Mutating a minibinder against lipoprotein LppI

The target is the mycobacterial lipoprotein LppI.

Target sequence: MRGIRWIAVAAFSLAACSPTSKTAQPPPGFPDVRDFTAVSPDDPKSTLPSFRTPQQISCVVDFGDRSSIVCSGDLRGLPQSVGGTGCPSVRKADASAGDAPYVFERSGPDCASSRAMPLSAGQKVVGKNGTCVVGDDQLVACIDADNRHGFVLQPSGSWAF

Starting binder sequence: QRRFNVEFDDEIEFALEAMGFSDKEIEALKRGDADDELEERFERFLDEFPDFGEEFRRRRRRQ

Predicted structure:
Amino acid sequence: MRGIRWIAVAAFSLAACSPTSKTAQPPPGFPDVRDFTAVSPDDPKSTLPSFRTPQQISCVVDFGDRSSIVCSGDLRGLPQSVGGTGCPSVRKADASAGDAPYVFERSGPDCASSRAMPLSAGQKVVGKNGTCVVGDDQLVACIDADNRHGFVLQPSGSWAF
Amino acid sequence: QRRFNVEFDDEIEFALEAMGFSDKEIEALKRGDADDELEERFERFLDEFPDFGEEFRRRRRRQ
Repeated sequence: MRGIRWIAVAAFSLAACSPTSKTAQPPPGFPDVRDFTAVSPDDPKSTLPSFRTPQQISCVVDFGDRSSIVCSGDLRGLPQSVGGTGCPSVRKADASAGDAPYVFERSGPDCASSRAMPLSAGQKVVGKNGTCVVGDDQLVACIDADNRHGFVLQPSGSWAF
Repeated sequence: QRRFNVEFDDEIEFALEAMGFSDKEIEALKRGDADDELEERFERFLDEFPDFGEEFRRRRRRQ
């Protein structure tokens, strides 16, 4: 009885490790945000981490009461299903739900010329509930802190989850 | 021409830009020259920023 019970207890180190996967893994193809250098949004007056890219994509990381992410601008590689005319954008499908996927849409006549701070390839902005990274090849990728929802913007094909 | 002139701080302007409002639309909102469709989009935006939205609507009533 001893060895079998002890082996089950040794396997208990796997079971005694608490169920730890409260944070999902990012989906395949999402960049590793740890590879990017944070730009501090800690201007003492700043409450909305925001940035623009050289390609005229502008983002706010802690948008609204839900502190979700929103981007708009020259979003390339959008799915064919994105209808309408005007400025492309990506935001939470239902801000009231809190646990909603991101969706693409178009609205208005055109996009603004953003005045937000520029973010260069290799940099990121970390907000209260999400992170955006800017990579090479016009990549902009944003993800919620729990890794469950986000989006990737790139000319080769943009996608949201 | 304009009924009231509202100052937006930089963070609100950046939020409007990220929501896909154009430069012309943002200027129209600042001047009070927005048409009904733009006003409706802006009211939905204000609902996402309750503190700013409450202050903005209060300022419009004061004129």

All the structures and binding outcomes here come from computation, and none has been measured.

Trial 1. We begin with E11D+E55D. In the binder's first helix, Glu11 hydrogen-bonds to target Ser46 and the backbone of Thr47 and Leu48, while the binder's Glu55 has no steady target contact. The pair is predicted to strengthen binding, and this becomes the parent sequence for further mutations. Asp11 keeps the Ser46 bond and trades the Leu48 backbone bond for one to the Thr47 side chain. The shorter acid may fit this loop better, though its effect is not isolated.

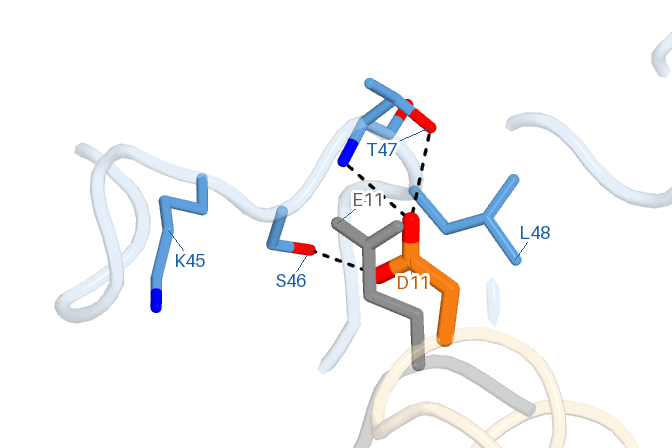
E11D beside target Ser46, Thr47 and Leu48, with the old side chain gray, the new one orange and target residues blue. Throughout, dashed lines are the polar contacts of just the one model drawn; the description keeps to bonds found in a majority of the models.

Trial 2. Next comes A18V+D23S+E25T. Ala18 nestles against target Cys59, Val60 and Val70; in the second helix, Asp23 hydrogen-bonds to target Ser113 and Glu25 touches target Pro109. Predicted binding is much weaker. Val18 meets target Ser58 and Val60 but misses Cys59 and Val70, and the other two positions lose steady contact. Branched valine may be too bulky, although any of these losses could matter.

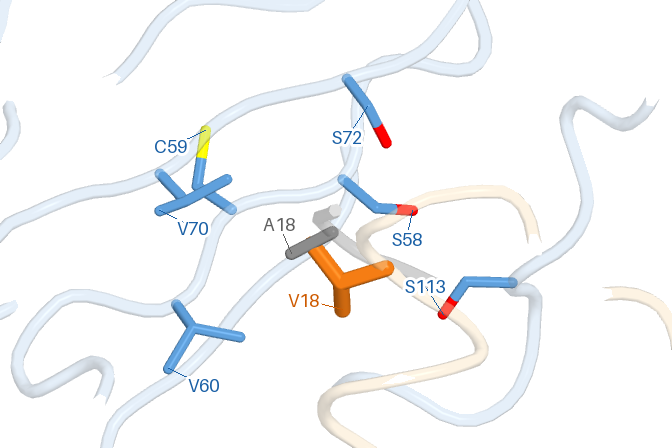
A18V among target Ser58, Cys59, Val60, Val70 and Ser72.

Trial 3. In D10E+F21L, the original Asp10 lies near target Asp43 and forms a salt bridge with target Arg115, while loop residue Phe21 shares a backbone hydrogen bond with target Ala112. The mutations are predicted to weaken binding greatly. The binder has no reliable placement, so contacts cannot explain why such conservative changes cost so much.

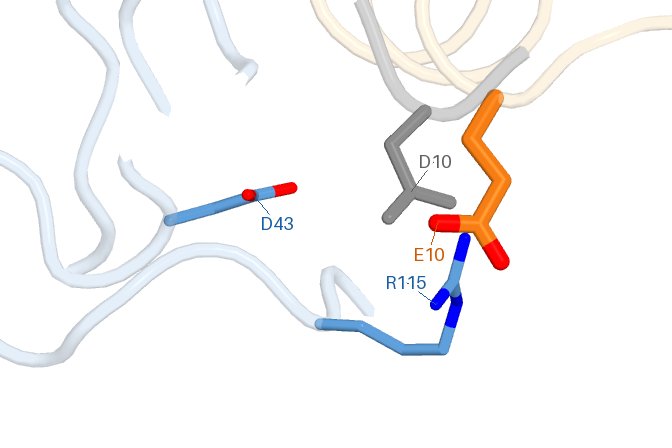
D10E overlaid on the parent's pose, with target Asp43 and Arg115.

Trial 4. Now consider E13A+G20L+S22W. Glu13 pairs with target Arg115; in the following loop, Gly20 grazes target Ser72, Cys87, Ser107 and Asp110, and Ser22 rests on target Pro109 and Asp110. Predicted binding is far weaker, and no dependable complex emerges. Two bulky side chains may crowd the turn, while alanine cannot keep the salt bridge.

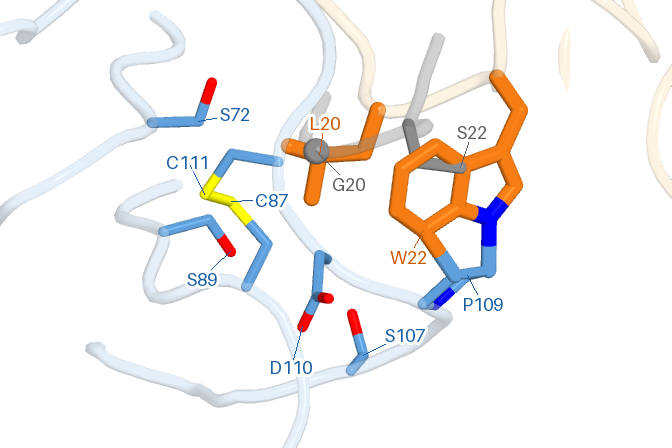
S22W+G20L with target Ser72, Cys87, Ser107, Pro109 and Asp110.

Trial 5. D11E+E17K changes two acids in the first helix. Asp11 bonds to target Ser46 and Thr47, and Glu17 contacts target Ser72, Ala112 and Ser114. This is predicted to weaken binding sharply, leaving the binder's position uncertain. Lys17 is the likelier culprit: the starting design accommodates Glu11, whereas lysine could repel target Arg115, which pairs with Glu17 in that design.

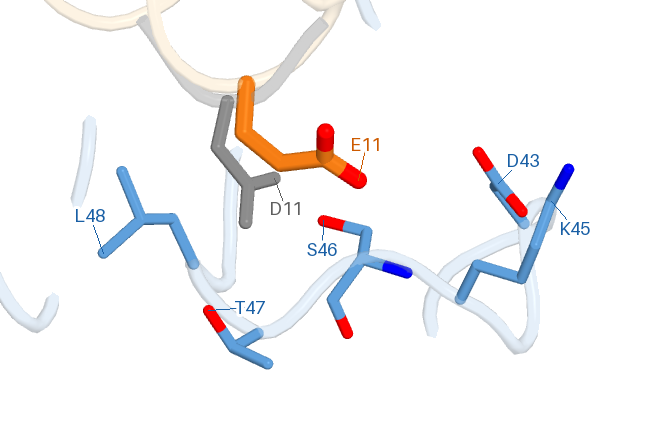
D11E superimposed on the parent's pose, beside target Ser46, Thr47 and Leu48.

Trial 6. D23E+I26E alters the second helix, where Asp23 lies against target Ala112 and bonds to Ser113, and the binder's Ile26 just brushes that same alanine. Much weaker binding is predicted. Neither glutamate holds a steady contact, and the binder's Asp10 and Phe14 lose contacts too. The longer acid at 23 may overshoot its partner, or a charge at 26 may unsettle the helix packing.

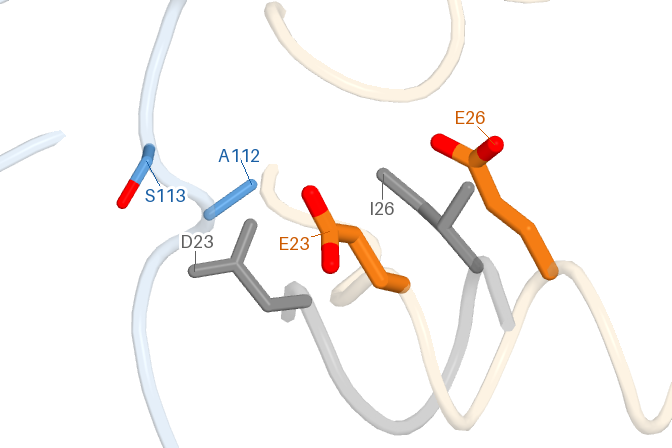
D23E+I26E with target Ala112 and Ser113.

Trial 7. With F21D+P50R, we replace Phe21, whose backbone bonds to target Ala112, and Pro50, which starts the fourth helix against target Asp65. Predicted binding is far weaker, with no trustworthy arrangement to inspect. Perhaps the aromatic ring or the rigid proline helps hold the binder in shape.

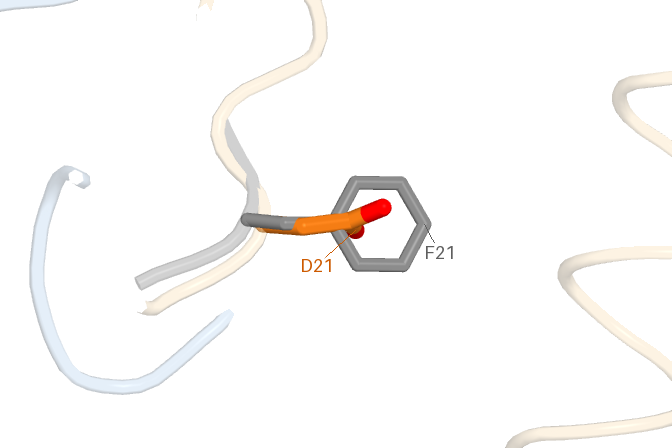
F21D, with no target residue near enough to draw.

Trial 8. Next is M19A+D23N. Met19, ending the first helix, reaches target Phe63, Val70 and Arg91, while Asp23 bonds to both the side chain and backbone of target Ser113. Predicted binding is stronger, and both mutations enter the parent sequence. Ala19 touches only target Phe63, and Asn23 retains the contact with target Ala112 and the Ser113 backbone bond. Added contacts do not explain the gain; less bulk or less negative charge might let the binder settle more comfortably.

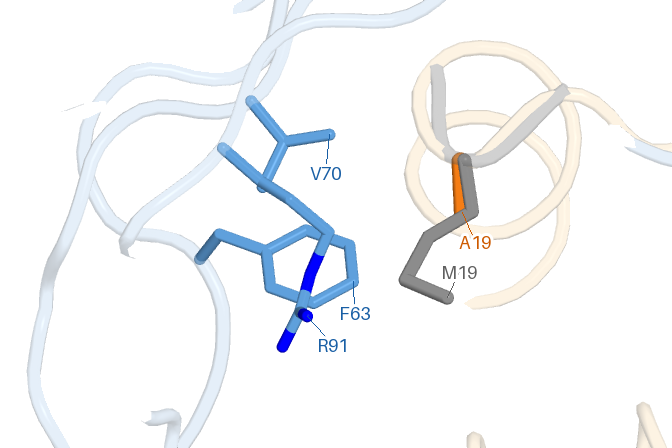
M19A with target Phe63, Val70 and Arg91.

Trial 9. D10E+A18R changes Asp10, close to the like-charged target Asp43, and Ala18, tucked against target Cys59, Val60 and Val70 with its backbone bonded to Ser72. The pair is predicted to weaken binding severely. The binder cannot be placed with confidence, plausibly because a long, charged arginine does not fit a space suited to a methyl group. Glu10 may contribute too.

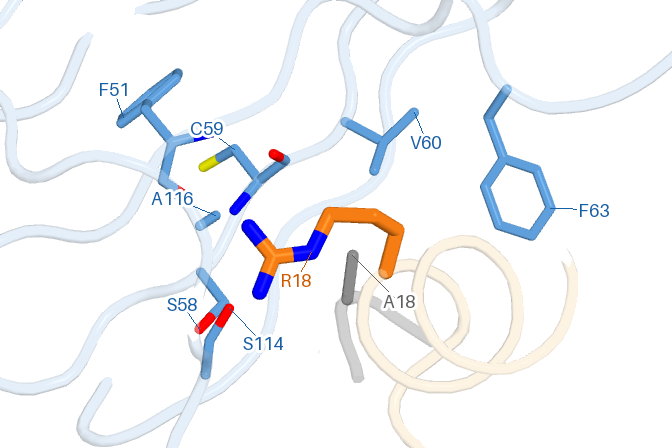
A18R overlaid on the parent's pose, near target Ser58, Cys59, Val60 and Phe63.

Trial 10. F21G+F49R replaces two loop aromatics. Phe21 now only skims target Asp110, Cys111 and Ala112, whereas Phe49 leans on target Phe63 and Gly64. Predicted binding is much weaker, and the complex is poorly defined. Glycine may loosen one loop, and arginine is probably a poor substitute in the other's hydrophobic contact.

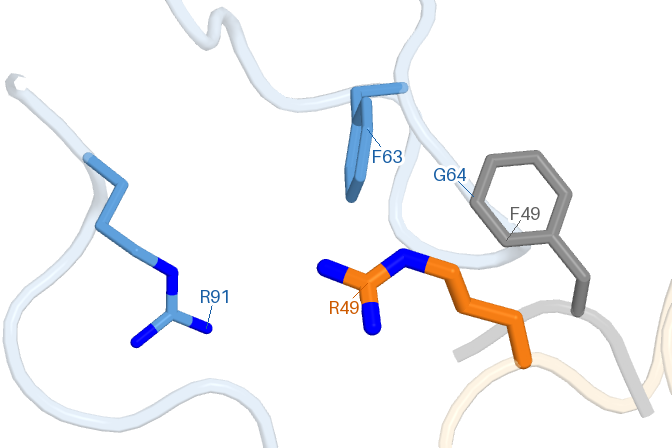
F49R laid onto the parent's pose, with target Phe63, Gly64 and Arg91.

Trial 11. Take S22T+E25K, where Ser22 sits against target Asp110 and Glu25 against target Pro109. These mutations are predicted to weaken binding substantially. No reliable pose is available to show why, although branching in the turn or the charge reversal could disturb this edge of the interface.

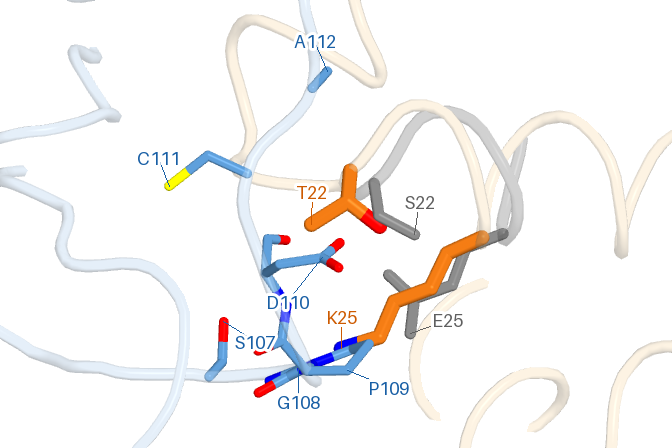
S22T+E25K superimposed on the parent's pose, beside target Pro109 and Asp110.

Trial 12. In F14N+D35S+G53R, only Phe14 starts with steady contacts, reaching from the first helix to target Ser50, Arg115 and Ala116. The combination is predicted to strengthen binding and becomes the parent sequence. Asn14 hydrogen-bonds to target Ser50, and the binder's Glu13 now lies against target Arg115. A small amide may suit this partly polar patch better than a ring, but Ser35 and Arg53, still without steady contacts, could help indirectly.

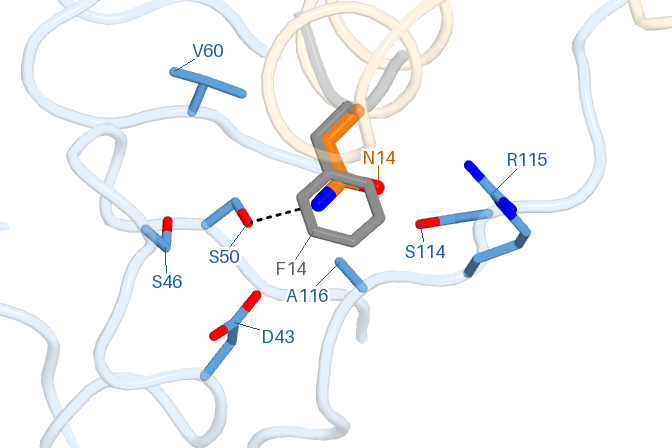
F14N with target Ser50, Arg115 and Ala116.

Trial 13. We turn to E39D+F45M+F49S. In the third helix, Glu39 has no steady target partner and Phe45 meets target Phe63; just beyond, Phe49 covers target Leu48, Phe63 and Gly64. Predicted binding is far weaker. Met45 still reaches target Phe63, but Ser49 hardly does, and the binder's Ala19 loses that contact. Thinner hydrophobic cover around this ring is a likely cause.

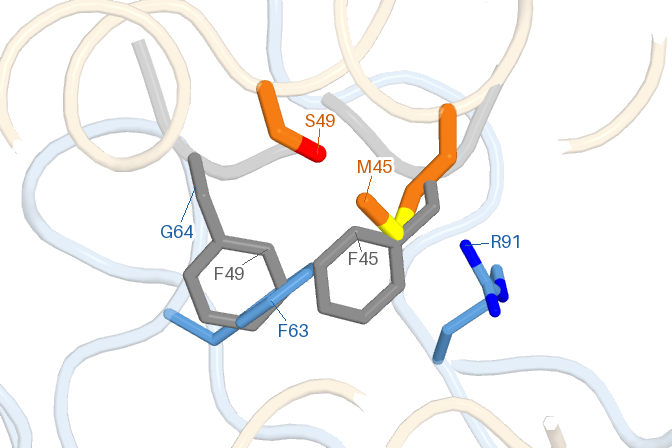
F49S+F45M near target Phe63, Gly64 and Arg91, with the parent binder laid onto the new pose.

Trial 14. F45M+F49S changes the same two neighbors of target Phe63 while keeping the binder's Glu39. Again, much weaker binding is predicted, so the loss does not require E39D. This time Ser49 touches the ring and Met45 only grazes it, while the binder's Glu48 loses contact with target Phe63 and Asp65. One or both phenylalanines probably help seat this part of the binder.

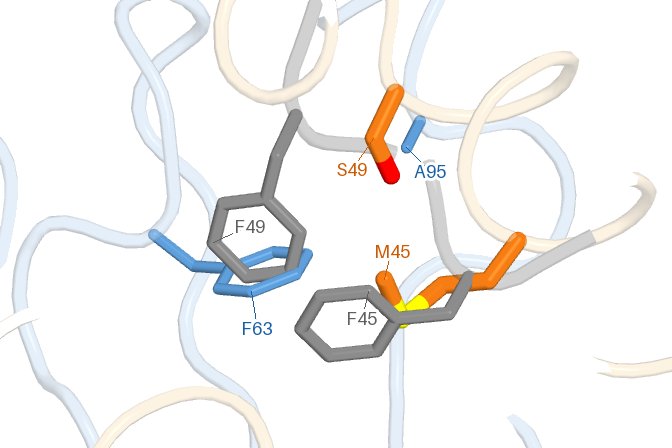
F49S+F45M near target Phe63 and Ala95, with the parent binder overlaid on the new pose.

Trial 15. F45M+D47K+F52L changes Phe45, against target Phe63, along with the binder's Asp47 and Phe52, which lack steady target contacts. It is predicted to weaken binding greatly. Met45 keeps its contact and the other two gain none, but the salt bridge from binder Glu48 to target Arg66 disappears. The contacts explain little; altered packing between the binder's helices is one possibility.

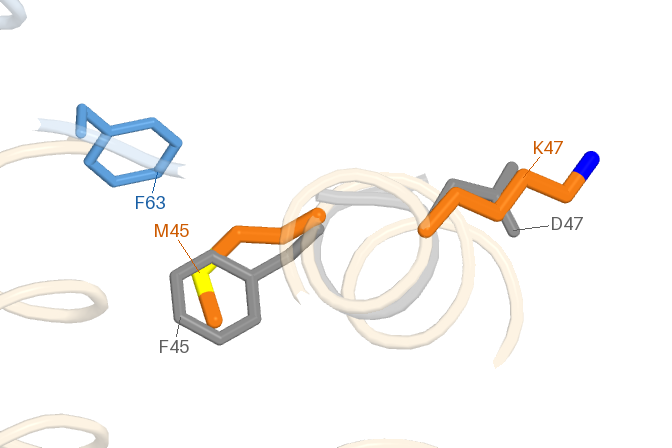
F45M+D47K with target Phe63.

Trial 16. L38A+F49S replaces Leu38, a third-helix residue without steady target contact, and Phe49, which spans target Leu48, Phe63 and Gly64. Predicted binding is much weaker. Ser49 keeps only target Phe63, and the binder's Ala19, Arg41 and Glu48 lose contacts as well. Serine seems too small to replace the ring, though trimming Leu38 could also loosen the binder's core.

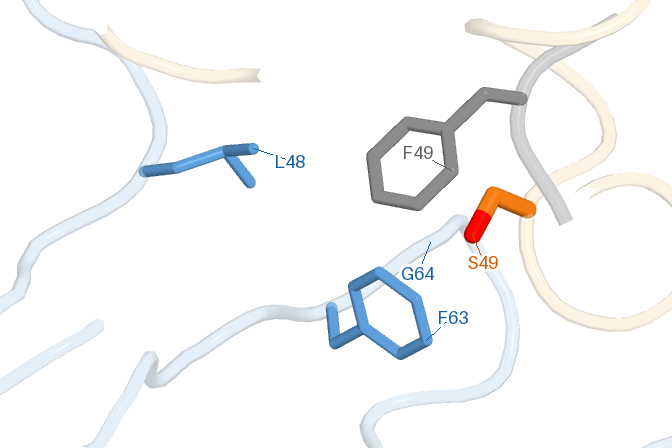
F49S beside target Leu48, Phe63 and Gly64.

Trial 17. Now comes A19N+G20A+F49S. Ala19 and Phe49 both touch target Phe63, and Gly20 sits lightly against target residues including Ser72 and Cys87. Predicted binding is weaker, though less drastically than in the other F49S trials. Ser49 again holds only target Phe63, but Asn19 adds target Val70, and Ala20 meets target Cys87 and makes a backbone bond to target Ser72. These gains may partly offset the missing ring.

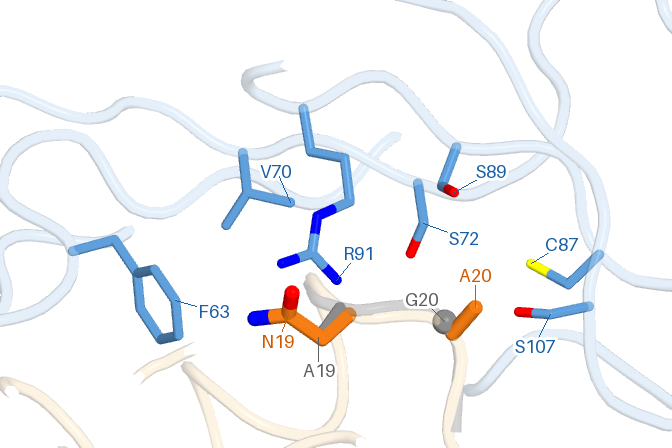
A19N+G20A with target Phe63, Val70, Ser72 and Cys87.

Trial 18. A19L+E48I+F49V changes three binder residues surrounding target Phe63. Of these, Glu48 also shares a backbone bond with target Asp65 and a salt bridge with target Arg66. The set is predicted to weaken binding severely, and no convincing pose results. Isoleucine cannot form the salt bridge, and hydrophobic side chains of a different shape may fit poorly around the ring.

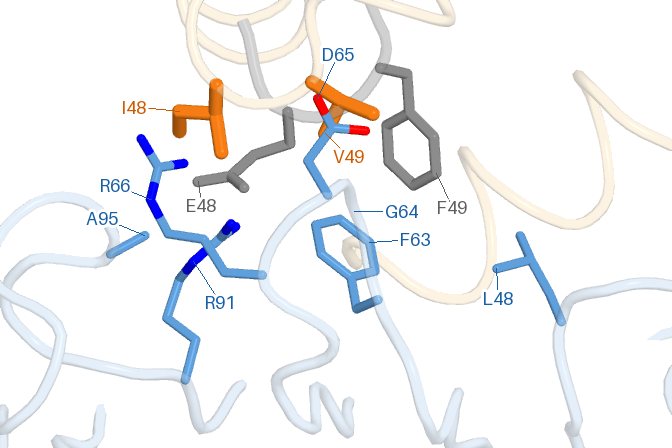
E48I+F49V overlaid on the parent's pose, with target Leu48, Phe63, Gly64, Asp65 and Arg66.

The best design overall comes from trial 12 and carries E11D+F14N+M19A+D23N+D35S+G53R+E55D. Its predicted binding is much stronger than that of the starting design, and its interface is modelled with confidence.

Final binder sequence: QRRFNVEFDDDIENALEAAGFSNKEIEALKRGDASDELEERFERFLDEFPDFREDFRRRRRRQ

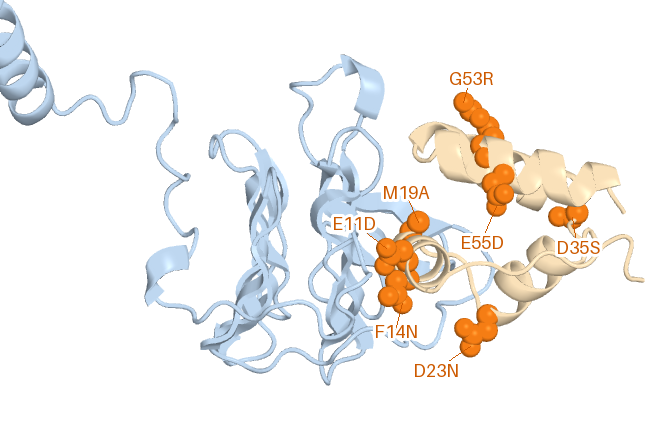
The whole final complex, with the target pale blue, the binder pale orange and side chains that differ from the start as orange spheres.

So what does LppI want from a binder? Along the first helix, the predictions favor short polar side chains: Asp11 for target Ser46 and Thr47, and Asn14 for target Ser50. They favor keeping the acids Asp10, Glu13 and Glu17 around target Arg115, and small residues where the helix comes close, with Ala18 against target Cys59, Val60 and Val70 and Ala19 against target Phe63. Beyond that helix, they favor the binder's Gly20, Phe21 and Ser22 turn, Asn23 against the target's Ser113 backbone, and Glu25 beside target Pro109. Target Phe63 appears best served by aromatic neighbors, the binder's Phe45 and Phe49, with binder Glu48 reaching target Arg66.

Because the mutations come in groups, each single-position preference is an inference. With that caution, the predictions favor avoiding bulk at binder positions 18, 20 and 22, longer acids at 10 and 23, positive charge at 17 and 25, and loss of the aromatic rings at 21, 45 and 49.